# Side-chain replacements in a minibinder against a Magnetovibrio protein

The starting design is a 66-residue minibinder with three helices. It lies against strands and loops of an invasion associated locus B family protein from Magnetovibrio, with helix 2 supplying much of the interface and helices 1 and 3 contributing further contacts.

Target sequence, possibly a single domain: MIRNLTPLSAGMALAVFLTFASPLPPAHAEALADNGAWQAIKELENGKPVCVMSAEPSKSEGNYTQRDTVLAIISHRVHEKRIGEVGIQIGYTFAAKSEAIATIDGKSEFKLFTQGGHAWAYDADADKALIAAMKAGTQMVVKGTSSRGTETTDTFSLSGFTATLNAINTACGVK

Starting binder: MSEFQERKERARRIVETVEAGGTLSPEDEKWLVIEGGFYIMFLVPDPSPQARAAYYERLLEKPAAR

Predicted structure:
């Protein structure tokens, strides 16, 4: 029988300890901010900065039984001139040809086109207007309809949004 | 961090599979639809969100559709 002797247990514990102490692989991503609901990273791709900030909703409503992760995402990819792109990952497949609606503080309303489980602003000017509203707002409510006809409402706190946006703007050289 | 890079790498492999004429697993199809669209946006050179979305919709087309 394999046995209960301490030498083997100590050897296995040392091996486990060594694997636990192994350094993580080097990563190009850098944590930039964690403000309220919002967190951000910077990544280097071929020496060029890419910055991403995201939040999960503070509240999710709808008559669904299962749902994947819901995120609001803002990203910069400056060397490709993709600045301040807003995306929503809705956690389900949108109804075909439906729009999602983002509303800031019950006032400013933004239509988003949908594809699969994602919603985006229609163009760069719409991105800019939505971000400006988010900077001035306290919450964003996103409404969507699933391919099964389930309506959802997701509320995102905008607490920490501006501070996090400033962090990715600085890290990626966006004025 | 490592999660962001892993998801981007998964999106890149999906693109390579489809562009080589391969077939996506059901798991990769679901992932592309639900989560992968954001990461595909980092791989497509076109600056327009609509063009990027059209690109990933094309990735979901079945080879036997023709």
């Amino acid at each position: 029988m394999i046995r209960n002797l301490t030498p083997l247990s100590a050897g296995m514990a040392l091996a486990v300890f060594l694997t636990f102490a192994s350094p993580l692989p080097p990563a190009h991503a850098e944590a930039l901010a964690d403000n309220g609901a919002w967190q951000a990273i910077k990544e280097l791709e071929n020496g060029k900065p890419v910055c991403v900030m995201s939040a999960e909703p503070s509240k999710s409503e709808g008559n669904y039984t299962q749902r994947d992760t819901v995120l609001a995402i803002i990203s910069h990819r400056v060397h490709e001139k993709r600045i301040g792109e807003v995306g929503i990952q809705i956690g389900y497949t949108f109804a075909a040809k439906s729009e999602a609606i983002a509303t800031i503080d019950g006032k400013s309303e933004f239509k988003l086109f949908t594809q699969g489980g994602h919603a985006w602003a229609y163009d760069a000017d719409a991105d800019k207007a939505l971000i400006a509203a988010m900077k001035a707002g306290t919450q964003m409510v996103v409404k969507g309809t699933s391919s099964r006809g389930t309506e959802t409402t997701d509320t995102f706190s905008l607490s920490g949004f501006t501070a996090t946006l400033n962090a990715i703007n600085t890290a990626c050289g966006v004025k | 961090m490592s999660e962001f890079q892993e998801r981007k790498e998964r999106a890149r492999r999906i693109v390579e599979t489809v562009e080589a004429g391969g077939t996506l697993s059901p798991e990769d199809e679901k992932w592309l639809v639900i989560e992968g669209g954001f990461y595909i946006m980092f791989l497509v050179p076109d600056p327009s969100p609509q063009a990027r979305a059209a690109y990933y919709e094309r990735l979901l087309e079945k080879p036997a559709a023709r």

All structures and binding effects here are computed predictions, not experimental findings. Each variant is built from and compared with the template, the best design so far.

## Val44Ser

Problem: The binder's loop residue Val44 hydrogen-bonds through its backbone to the target's Arg82. Does Val44Ser raise binding?

Solution: It doesn't; predicted binding is flat, and the template stays. Serine keeps the bond, which probably depends little on the side chain.

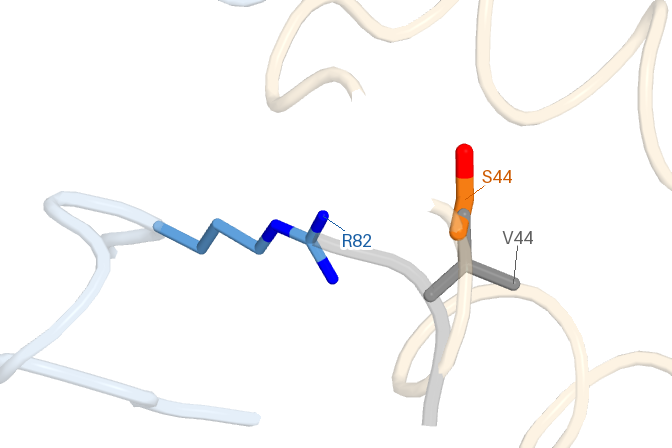
Val44Ser beside the target's Arg82, with the old side chain gray, the new one orange and target residues blue. Only one of the repeated predictions is pictured each time, with dashes for its possible hydrogen bonds; only those that persist from model to model count as bonds in the text.

## Gly36Ser

Problem: Gly36, in binder helix 2, only grazes the target's His118. Would you expect Gly36Ser to destabilise the complex?

Solution: No, computed stability is about the same, and glycine stays. Serine also just brushes His118, so there seems to be room for a small side chain but little to gain.

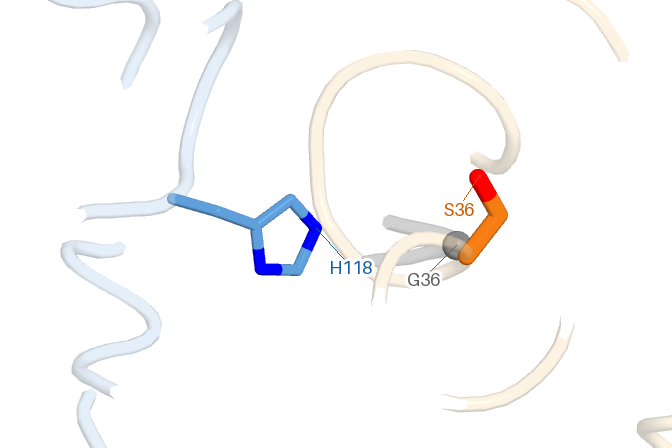
Gly36Ser near the target's His118.

## Phe4Lys

Problem: Phe4, in binder helix 1, rests against the target's Ile41, Glu43 and Val52. Which way does Phe4Lys shift affinity?

Solution: Downward; predicted affinity drops, and Phe4 stays. The variant cannot be placed reliably on the target. Despite the nearby glutamate, a charged, flexible lysine is probably a poor substitute for a ring covering two hydrophobic side chains.

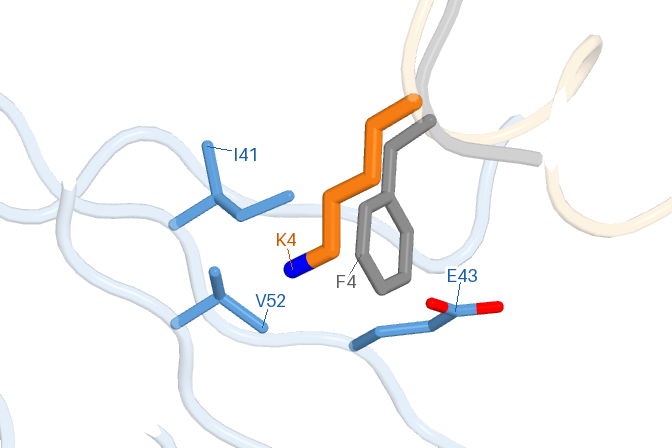
Phe4Lys overlaid on the template's pose, with the target's Ile41, Glu43 and Val52.

## Phe42Trp

Problem: Phe42, in binder helix 2, contacts the target's Val50, Val52, Ser75 and Arg77, and its backbone hydrogen-bonds to Arg77. Does Phe42Trp raise, lower or preserve binding?

Solution: It raises predicted binding, and this variant becomes the template. Tryptophan keeps the same partners, and its larger ring system plausibly covers them more fully.

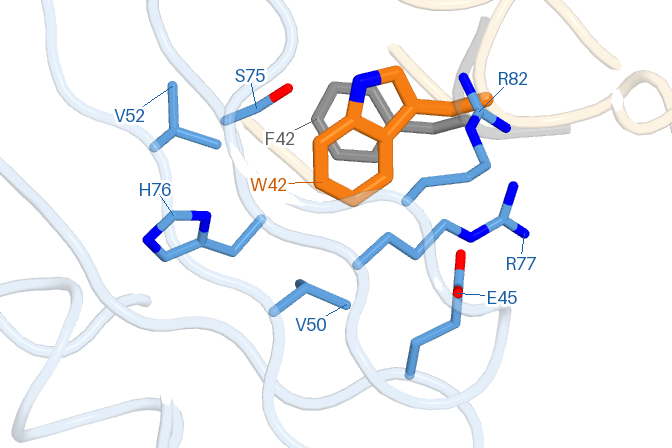
Phe42Trp among target residues including Val50, Val52, Ser75 and Arg77.

## Pro47Asp

Problem: Pro47 sits in a binder loop with no lasting target contact. Does Pro47Asp raise binding?

Solution: It does in the prediction, and the replacement is carried forward. Asp47 also stays clear of the target, but the binder's Ala53 and Tyr56 gain contact with the target's Trp120. The altered loop may let helix 3 settle better.

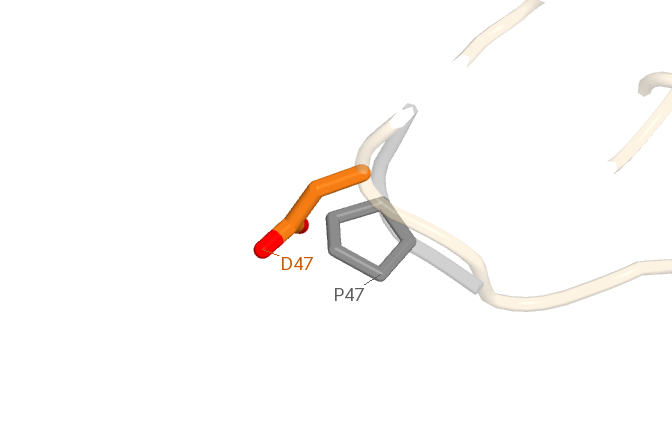
Pro47Asp, with no target residue close enough to draw.

## Gln50Arg

Problem: Gln50, in binder helix 3, touches the target's Phe113 and Tyr122 and hydrogen-bonds to the Tyr122 backbone. Would you expect Gln50Arg to destabilise the complex?

Solution: Yes, the modelled complex is less stable, so Gln50 stays. Arginine touches both aromatic residues but loses the hydrogen bond, and the binder's Ala53 slips off the target's Trp120. Glutamine's shorter amide side chain probably suits that backbone better.

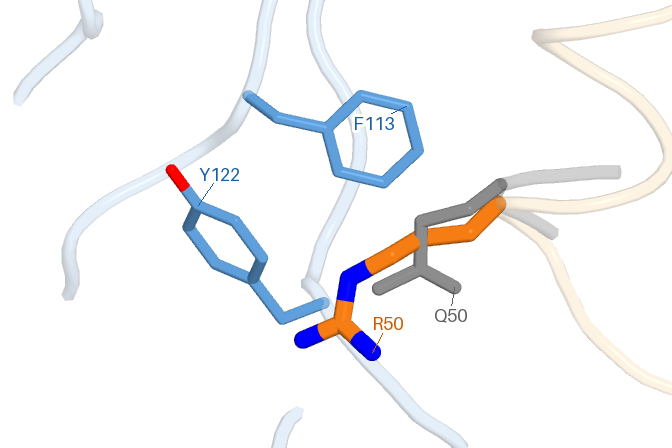
Gln50Arg beside the target's Phe113 and Tyr122.

## Ala53Lys

Problem: Ala53, in binder helix 3, lies against the target's Phe113 and Trp120. Which way does Ala53Lys shift affinity?

Solution: Sharply downward in the prediction, so alanine stays. No dependable binding arrangement emerges. A space that suits a methyl group against two aromatic residues probably cannot take a long, charged chain.

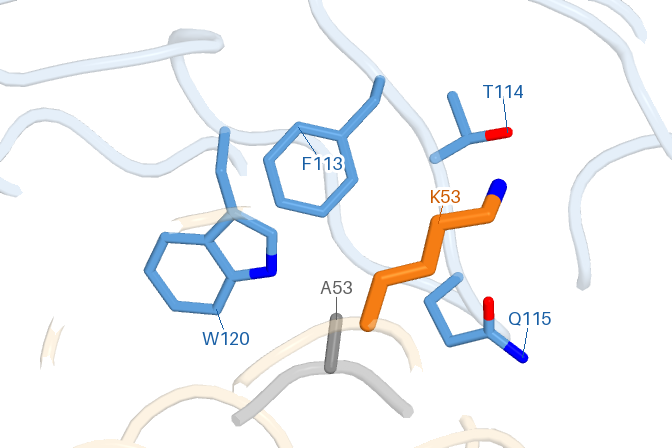
Ala53Lys with the target's Phe113, Thr114, Gln115 and Trp120.

## Val15Ile

Problem: Val15, in binder helix 1, has no persistent contact with the target. Does Val15Ile raise, lower or preserve binding?

Solution: It raises predicted binding greatly, giving a new template. Ile15 does not engage the target either, and the minor contact shifts elsewhere don't explain so large a gain. The extra carbon may improve packing within the binder.

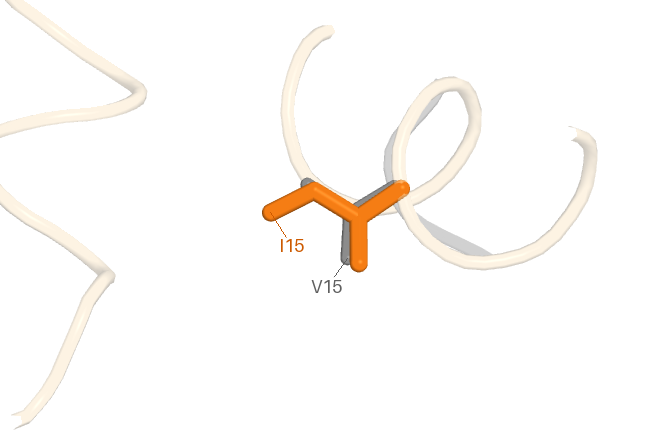
Val15Ile, with no target residue within drawing range.

## Val33Ile and Trp42Phe

Problem: In binder helix 2, Val33 touches the target's Thr93 and Gly116 and shares a backbone hydrogen bond with Gly117. In this template, Trp42 contacts the target's Val50, Val52, Ser75 and Arg77, and also touches and hydrogen-bonds to Glu45. Do Val33Ile and Trp42Phe together raise binding?

Solution: They don't; predicted binding falls steeply, and neither is kept. Ile33 retains valine's contacts, while Phe42 loses Glu45, Val52 and Ser75. The earlier advantage of tryptophan makes position 42 a likely contributor, though this pair cannot reveal what Ile33 does alone.

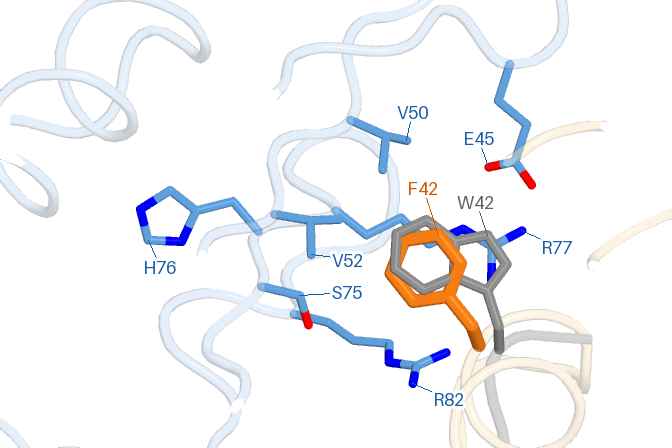
Trp42Phe among target residues including Glu45, Val50, Val52, Ser75 and Arg77.

## Asp46Met and Pro63Ser

Problem: Neither the binder's loop residue Asp46 nor Pro63 in its helix 3 holds a regular target contact. Would you expect Asp46Met with Pro63Ser to destabilise the complex?

Solution: No, the complex is predicted to be stabilised, and both enter the template. Neither new residue settles against the target, although the binder's Phe4 regains a contact with the target's Val52 that lapsed with Val15Ile. The effect is presumably indirect and cannot be assigned to either replacement.

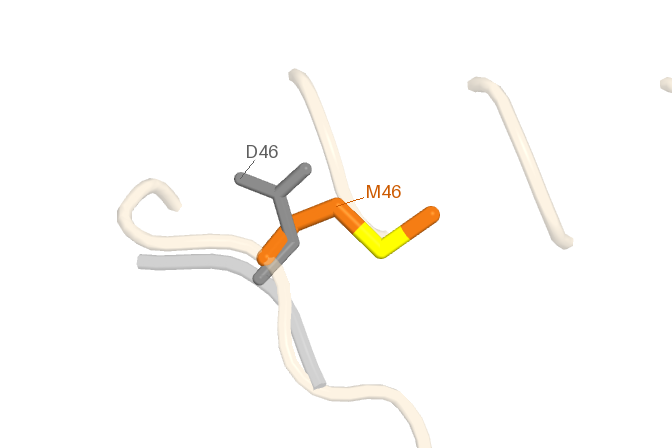
Asp46Met, with no target residue near enough to show.

## Gly37Leu

Problem: Gly37, in binder helix 2, hydrogen-bonds through its backbone to the target's His118. Which way does Gly37Leu shift affinity?

Solution: Downward; computed affinity drops a long way, and glycine stays. The prediction fails to settle on a position for the binder. The helix probably runs too close to the target here to fit leucine.

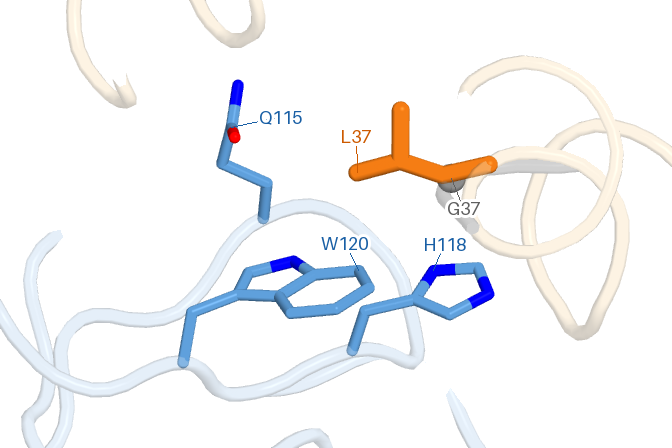
Gly37Leu with the target's Gln115, His118 and Trp120.

## Gln5Glu

Problem: Gln5, in binder helix 1, hydrogen-bonds to the target's Glu43. Does Gln5Glu raise, lower or preserve binding?

Solution: It roughly preserves predicted binding, and the template is unchanged. The hydrogen bond gives way to two neighbouring negative charges. That this costs so little suggests a peripheral contact, perhaps screened by water.

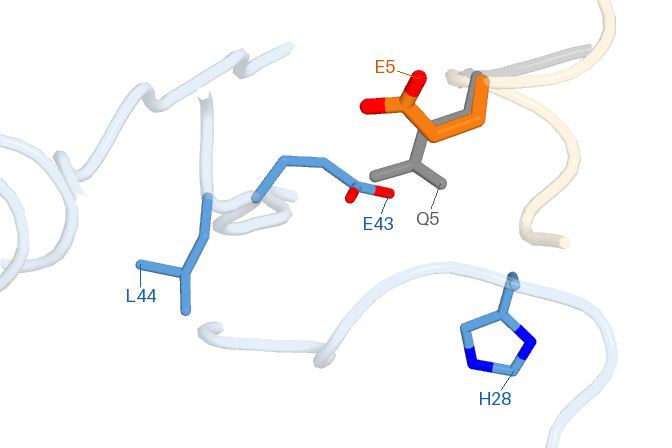
Gln5Glu near the target's His28, Glu43 and Leu44.

## Gly37Gln

Problem: The binder's Gly37 still has its backbone bond to the target's His118. Does Gly37Gln raise binding?

Solution: It doesn't; it lowers predicted binding, and glycine again stays. Glutamine touches the target's His118 and hydrogen-bonds to Gln115 and the Gly117 backbone. However, the binder's Val33 leaves the target's Thr93 and Gly116, and the binder's Lys30 loses a salt bridge to the target's Asp68. As with leucine, bulk seems to displace helix 2, though the polar bonds may soften the cost.

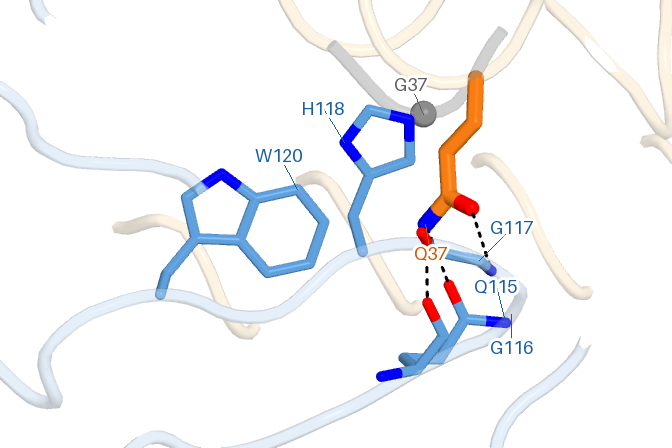
Gly37Gln with the target's Gln115, Gly116, Gly117, His118 and Trp120.

## Arg52Tyr

Problem: Arg52, in binder helix 3, forms a salt bridge with the target's Glu85 and lies against Arg82 despite their like charge. Would you expect Arg52Tyr to destabilise the complex?

Solution: Yes, the predicted destabilisation is large, so arginine stays. Tyrosine gives up both partners for the target's Trp120, and the binder's Trp42 loses the target's Glu45. The salt bridge probably outweighs any repulsion and helps position nearby residues.

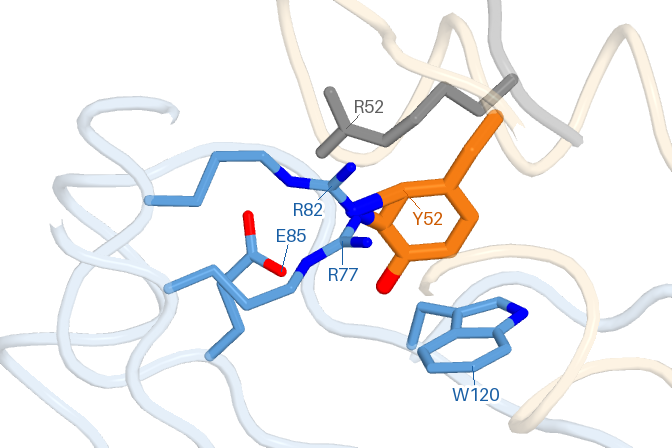
Arg52Tyr with the target's Arg77, Arg82, Glu85 and Trp120.

## Trp42Asn

Problem: The binder's Trp42 spans the target's Glu45, Val50, Val52, Ser75 and Arg77, with a hydrogen bond to Glu45 and backbone bonds to Arg77 and Arg82. Which way does Trp42Asn shift affinity?

Solution: Steeply downward in the model, and tryptophan stays. Asparagine holds on only to Arg77. An added hydrogen bond there apparently cannot make up for the lost aromatic surface.

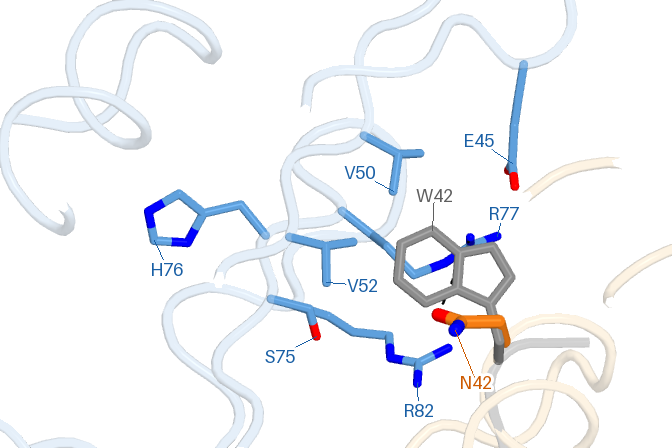
Trp42Asn among target residues including Glu45, Val50, Val52, Ser75 and Arg77.

## What this target wants from a binder

The best design carries Val15Ile, Phe42Trp, Asp46Met, Pro47Asp and Pro63Ser. It is predicted to bind far better than the start, with a confidently modelled interface.

Final binder: MSEFQERKERARRIIETVEAGGTLSPEDEKWLVIEGGFYIMWLVPMDSPQARAAYYERLLEKSAAR

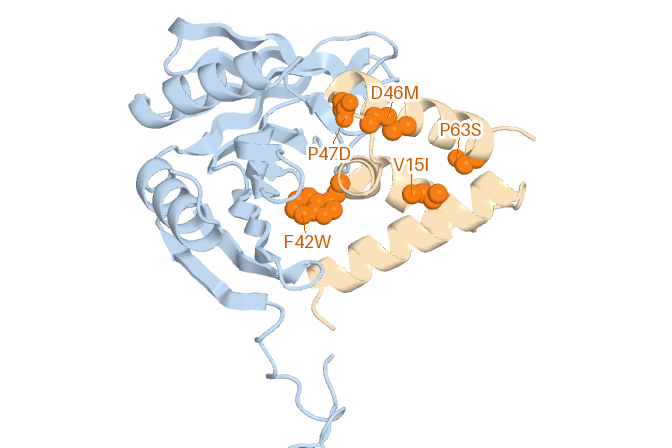
The final complex, with the target pale blue, the binder pale orange and the replaced side chains as orange spheres.

The predictions favor aromatic binder residues over the target's hydrophobic strand surface: Phe4 against Ile41 and Val52, and Trp42 across Val50 and Val52, where it can also hydrogen-bond to Glu45. Between them, the binder's Phe38, never varied, covers the target's Val52, Ile73 and Ser75.

They favor small residues where the approach is close: binder Gly37 by the target's His118, and binder Ala53 against the target's Phe113 and Trp120. Specific polar partners also appear valuable, with binder Gln50 bonding to the target's Tyr122 backbone and binder Arg52 pairing with the target's Glu85.

The changes to avoid, on these predictions, are bulk at binder positions 37 and 53, trading the rings at 4 and 42 for polar side chains, and breaking the polar links at 50 and 52. Positions 5, 36 and 44 tolerate the replacements tried. Finally, four of the five retained replacements make no lasting target contact, so the residues that support the interface deserve attention too.